Scientist: How does a binder grip a site made mostly of loops, where prolines, glycines and exposed backbone lie among charged side chains? Our target is a cupin domain-containing protein from Gammaproteobacteria.

Its sequence is: MLGTPEDLEWGPVASMGEGAQMANIEGTLSEGAPFTFRLKLEDGYEIKPHTHPAYERVTVLEGTLHFAQGEEFNRDETQKLPVGGYAIMSPGDAMYGYAEGETMIQLHGEGPWGIEYINEEDDPRN

The starting minibinder, 88 residues long, is: MSFEEYVLEIIRRIIENYPGLSIRTLKAFVSDDLSQYLNQKRRQGRREVSEEELREVVRRGREIVERYRPEIERRFAERRRERARERR

Structure prediction before any mutation:
């Protein structure tokens, strides 16, 4: 399958609420199979401490992602990931971060994919 | 496939792969899949998805999880036992 950025269709994503959108590329998020999608985050969007059920591989395509491993949100502990930056999260690893400028990342892995927040009050799906 | 059938299929896949999850977390993962589902459905109709539409679809999905809670909990337990035997 081949595509260009103009082929992407953006929409809301329940786990992240306002300020985030997703565009599907490959796979179904509930399946134990390969997935690929993109997230677009507005400036200042905070990704609260969370885990994933499976490996998640992130590449920064636009903007800047500040990211850290840990269960407690702390901007001062984040590492700056500019365009070309990457992160690989193992199942159960707790991560968090924030966007500097409008930021786009691509996510890839073997499903299922989902966000489990460390703190229930951070979950916009509640 | 009906919406309810689609949600039940999501539930089945998650139980199969992650039988240790709580019902709260299951609802969360169902919600994420439904974001993808709704976007795909509206694309076929050439319409954008609103946050309001997503909230309604998510609400419906979470209600289905609750409707089947006893069966879901039983299936989680059965799947956890199956995995334990497979590790021997």

Colleague: It needs to match polar groups while fitting against small nonpolar patches. None of these binders has been made or tested, so every structure and binding effect here is a prediction.

Scientist: Binder Arg24, in helix 2, forms a salt bridge with target Glu120. With R24L, is binding tightened or loosened?

Colleague: Loosened, by the look of the prediction. No reliable bound arrangement emerges, perhaps because leucine suits these acidic surroundings poorly.

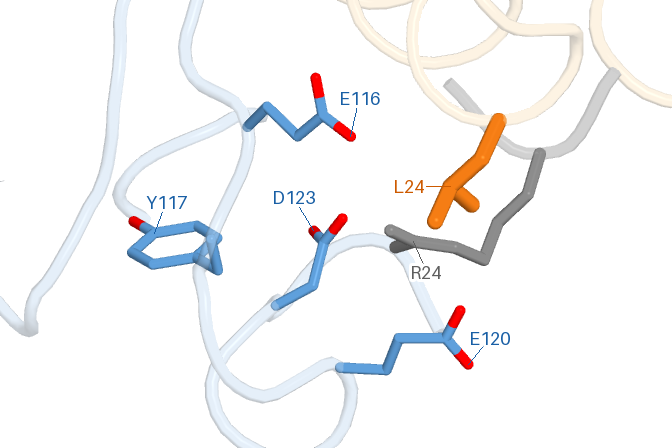
R24L is shown near target Glu116 and Glu120, with the old side chain gray, the new one orange and target residues blue. Here and below, any dashes link polar atoms that lie close in one sampled model; some don't hold up in repeat predictions, and the text doesn't count them.

Scientist: Binder Ser35, in helix 2, hydrogen-bonds to the backbone of target Ala14. Should S35M go into the affinity-maturation round?

Colleague: No; it is predicted to undermine binding. The candidate cannot be placed with confidence. Methionine lacks the hydroxyl and may be too long here.

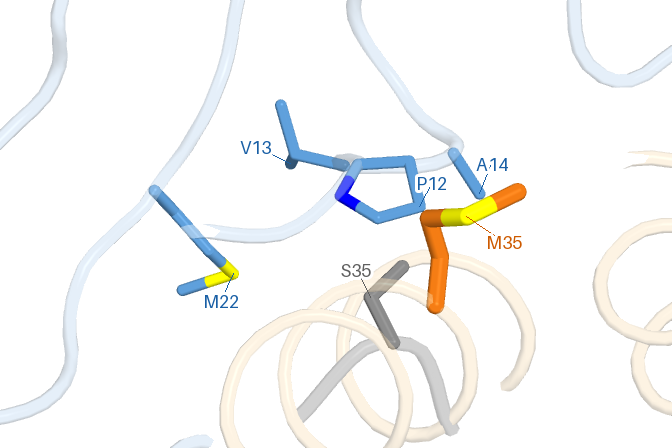
S35M is overlaid on the earlier design's pose, beside target Val13 and Ala14.

Scientist: In helix 2, binder Gln36 hydrogen-bonds to target Asn24 and the backbone of Gly27 and Leu29, while binder Arg43 pairs with target Glu9. Would Q36R with R43A be a gain or a loss?

Colleague: A predicted loss, with no dependable pose. Disrupting glutamine's hydrogen bonds could explain it, but this pair alone cannot separate the edits.

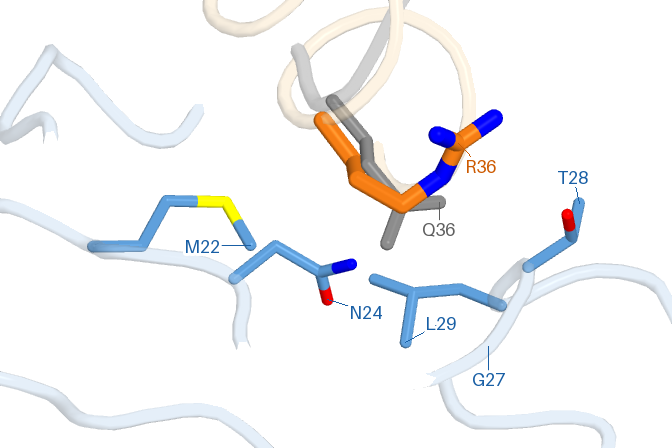
Q36R is shown with target Asn24, Gly27, Thr28 and Leu29.

Scientist: R24E reverses the binder charge facing target Glu120. Does it hurt binding?

Colleague: No, predicted binding is essentially unchanged, and the starting design stays. Binder Glu24 has no lasting partner, and binder Ile10 leaves target Ser30. The salt bridge looks dispensable, so leucine's trouble may be its nonpolar character.

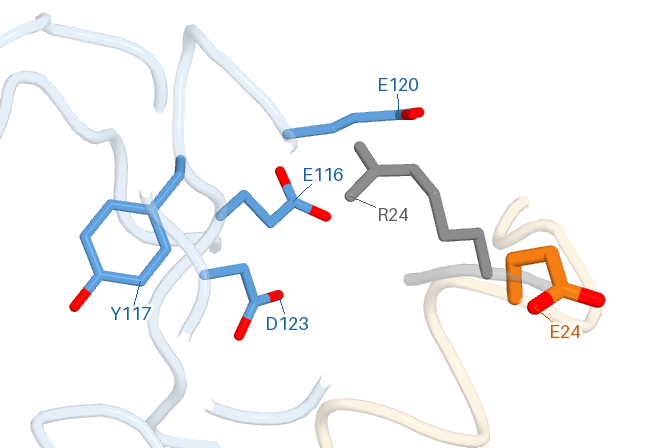
R24E is shown near target Glu116, Glu120 and Asp123.

Scientist: Binder Asn39, in helix 2, rests against target Gly11. I'd welcome your opinion on whether N39V pushes affinity up or down.

Colleague: Down, in the prediction, and the binder's placement becomes uncertain. Branched, nonpolar valine may suit both the helix and the target's exposed backbone poorly.

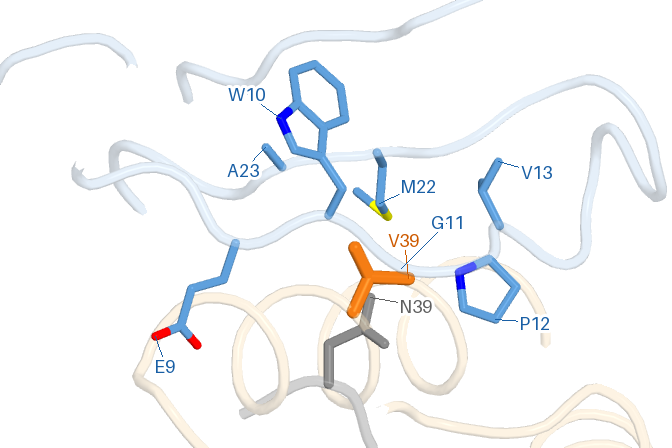
N39V is overlaid on the earlier design's pose, near target Gly11 and Pro12.

Scientist: Binder Val49, in a loop, touches target Pro12. Does V49M tighten or loosen binding?

Colleague: It is expected to loosen it. No convincing complex forms; perhaps flexible methionine makes a less definite seat for the proline ring.

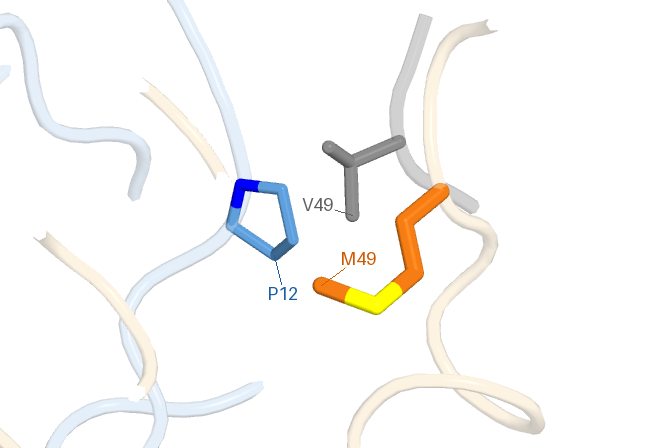
V49M is shown beside target Pro12.

Scientist: Binder Phe29, in helix 2, lies against target Pro53 and Gly114. Should F29Y go forward together with R24L, which removes the bridge to target Glu120?

Colleague: No; the pair weakens predicted binding and leaves the pose unresolved. Since R24L does that alone, we learn little about tyrosine.

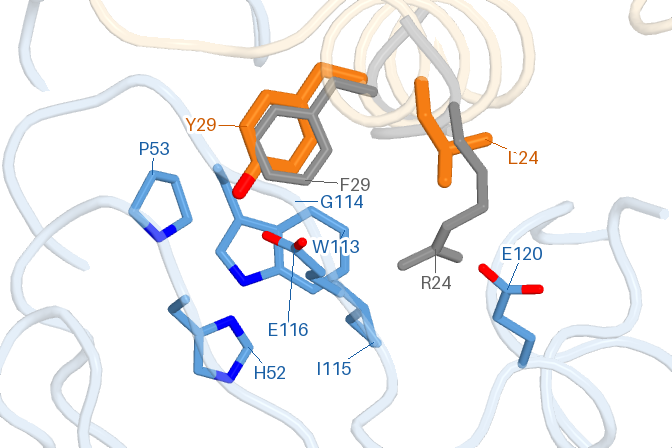
F29Y and R24L are shown with target Pro53, Gly114, Glu116 and Glu120.

Scientist: Binder Arg62, in helix 3, only grazes target Arg125 and Asn126. Would R62L be a gain or a loss?

Colleague: A computed loss, without a trustworthy pose. Such faint contacts don't explain it.

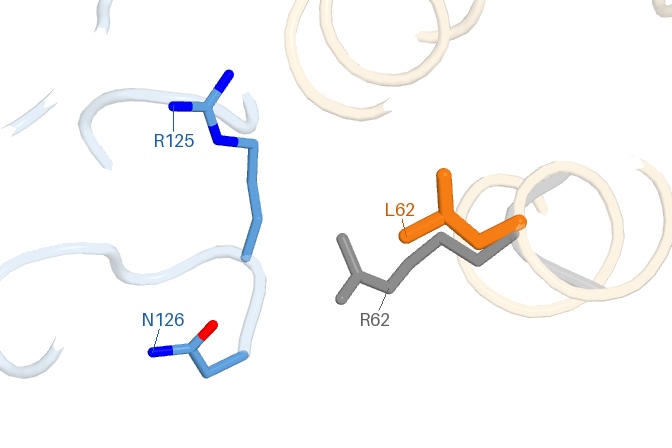
R62L is shown near target Arg125 and Asn126.

Scientist: R43A alone removes the binder's salt bridge to target Glu9. Does it hurt binding?

Colleague: No, it is predicted to help greatly, and this becomes the best design so far. Alanine still touches Glu9. Binder Tyr18 gains a hydrogen bond to target Pro112's backbone and binder Phe29 reaches target Glu116, though binder Thr25 and Gln36 lose hydrogen bonds. A small, helix-friendly residue may let helix 2 settle better. This also points to Q36R as the liability in the earlier pair.

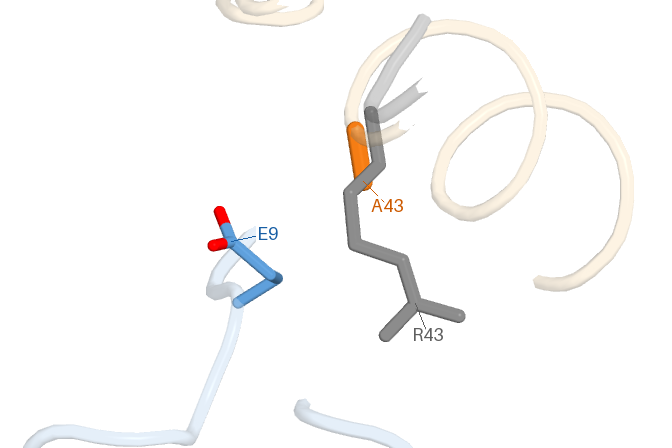
R43A is shown beside target Glu9.

Scientist: Binder Phe29 now contacts target Pro53, Gly114 and Glu116. In your opinion, does F29I push affinity up or down?

Colleague: Up, as modelled, so it joins R43A. Isoleucine nestles against target Ser30, Pro53 and Pro112, while binder Ile14 and Leu21 reach those prolines too. Some contacts from binder Arg13 and Asn17 go, but the smaller side chain seems to let a nonpolar cluster close up.

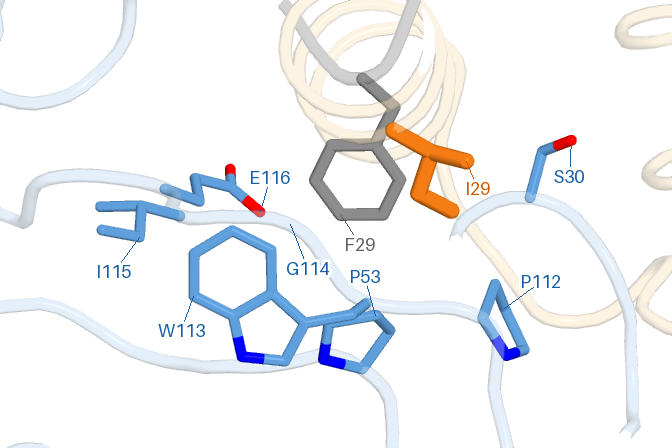
F29I is shown with target Ser30, Pro53 and Pro112.

Scientist: S35H replaces the binder serine bonded to target Ala14's backbone. Is binding tightened or loosened?

Colleague: Loosened sharply, the prediction says. Histidine bonds to the backbone of target Pro12 and Val13 and touches Met22, but binder Arg13, Val58 and Arg62 lose contacts. The ring probably wins local interactions by shifting the wider interface.

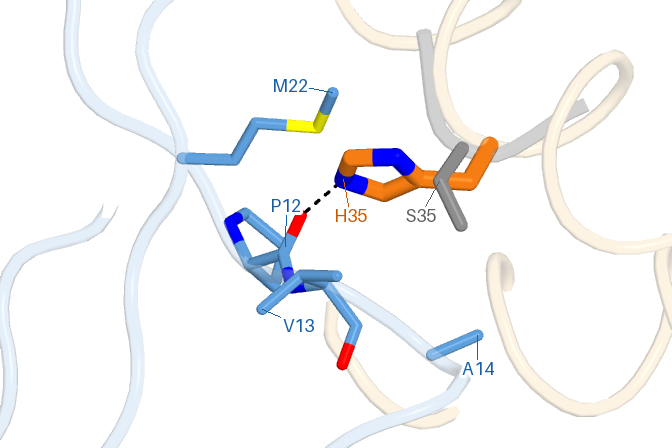
S35H is shown with target Pro12, Val13, Ala14 and Met22.

Scientist: Binder Gly45 sits in a loop with no consistent target contact. Should G45L go into affinity maturation?

Colleague: Optional; predicted binding seems unaffected, and it isn't kept. Leucine finds no partner either, presumably being too distant, and binder Val58 loses touch with target Ala14.

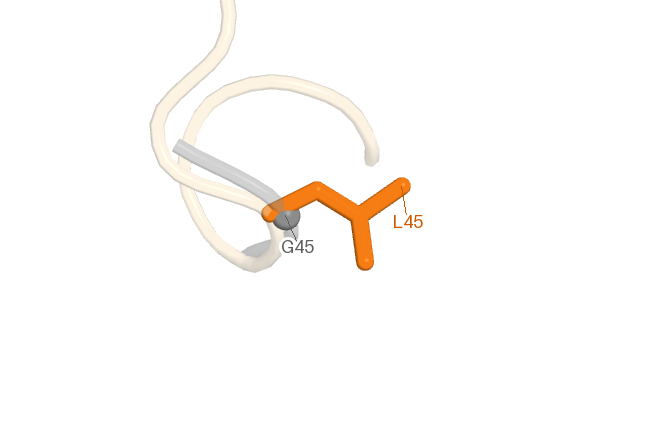
G45L is shown with no target residue close enough to draw.

Scientist: Back at binder Ser35 and its bond to target Ala14, would S35D be a gain or a loss?

Colleague: A predicted loss. Aspartate bonds to the backbone of target Ala14 and Ser15, and binder Gln36 and Gln40 gain contacts. However, binder Asp33 loses its bond to target Ser30's backbone, and binder Arg13 and Leu21 lose packing. All three replacements are larger than serine, suggesting limited room.

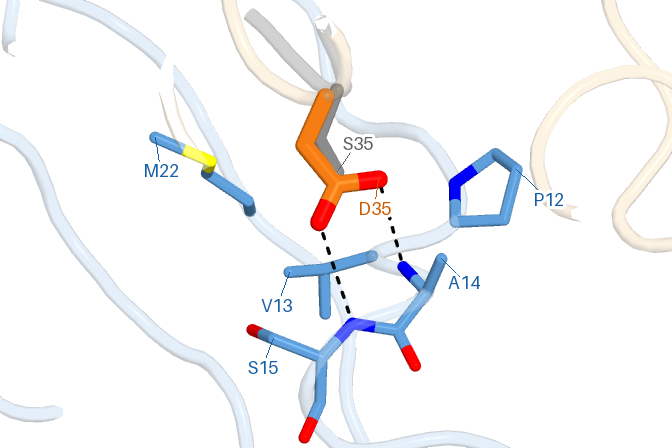
S35D is shown with target Val13, Ala14 and Ser15.

Scientist: Binder Arg13, in helix 1, bonds to target Ser30 and touches Glu31. Binder Arg62 now pairs with target Asp123 and bonds to the backbone of Arg125, near its like charge. Does R13Y with R62H hurt binding?

Colleague: No, computed binding is essentially unchanged, and neither is kept. Tyrosine touches target Glu31 and bonds to Gly32's backbone, while histidine leans on target Arg125. New contacts may offset the lost ones, or the edits may cancel each other.

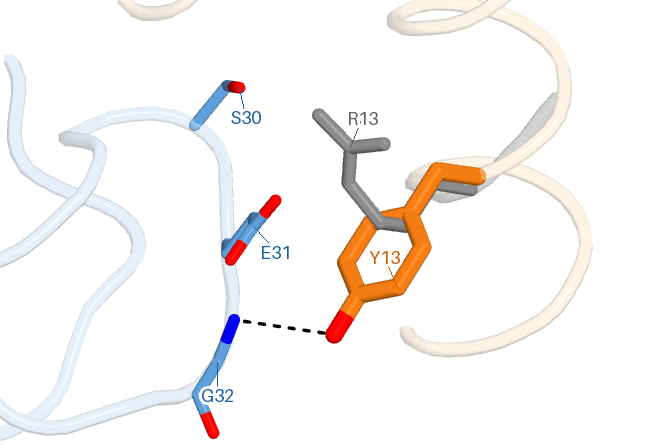
R13Y is shown with target Ser30, Glu31 and Gly32.

Scientist: Binder Phe3, in helix 1, has no persistent target contact, and binder Val49 touches target Pro12. What's your view: does F3L with V49F push affinity up or down?

Colleague: Up, by prediction, and both enter the best design so far. Binder Leu3 stays off the interface, while Phe49 meets target Pro12. Binder Gln36 gains a hydrogen bond to target Asn24, and binder Arg42 to target Trp10's backbone, though binder Arg62 loses its bond to target Arg125. Aromatic rings often suit proline, but neither edit can take sole credit.

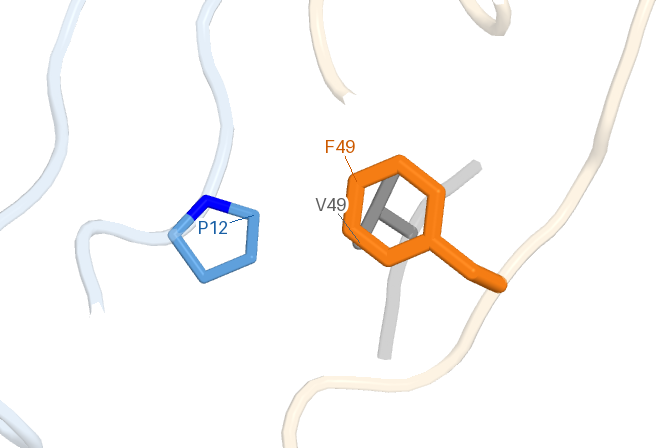
V49F is shown beside target Pro12.

Scientist: Binder Gln40, in helix 2, brushes target Asn24 and Gly27. Binder Leu54, in helix 3, covers target Pro12, Val13 and Ala14. With Q40Y and L54F, is binding tightened or loosened?

Colleague: Loosened, as modelled, so both are dropped. Tyrosine meets target Asn24 and bonds to Gly27's backbone, but binder Phe54 reaches only target Pro12, which binder Phe49 and Glu51 no longer touch. Crowding around that proline is plausible, though either edit could be responsible.

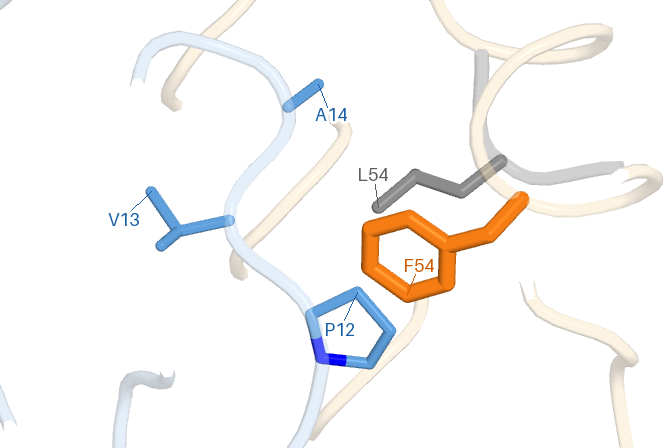
L54F is shown with target Pro12, Val13 and Ala14.

Scientist: Which candidate is best overall?

Colleague: The one carrying F3L, F29I, R43A and V49F. It is predicted to bind far better than the start, with a confidently modelled interface.

Its sequence is: MSLEEYVLEIIRRIIENYPGLSIRTLKAIVSDDLSQYLNQKRAQGRREFSEEELREVVRRGREIVERYRPEIERRFAERRRERARERR

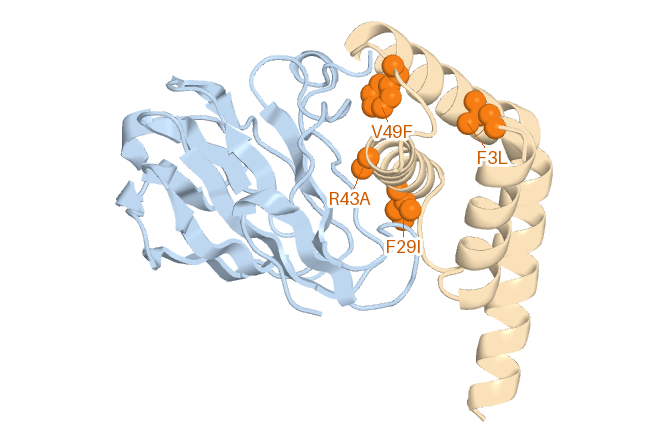
The final complex shows the target in pale blue and the binder in pale orange, with side chains changed from the start as orange spheres.

Scientist: So what does this target want from a binder?

Colleague: The predictions favor nonpolar cover for its prolines. Compact binder Ile29, helped by Ile14 and Leu21, meets target Pro53 and Pro112. Binder Leu54 and Phe49, the latter introduced alongside Leu3, meet target Pro12.

Between those patches, they favor closely fitted polar side chains along helix 2. Binder Asp32 pairs with target Arg125, binder Asp33 bonds to target Ser30, and binder Ser35, Gln36 and Asn39 bond to exposed target backbone. Small alanine is preferred to arginine at binder position 43, while position 24 accepts either charge.

On the binder, they argue against enlarging Ser35, leucine at 24 or 62, valine at 39, methionine at 49, Q40Y with L54F, and probably arginine at 36. Extra local contacts seem worthwhile only when the rest of the interface stays seated.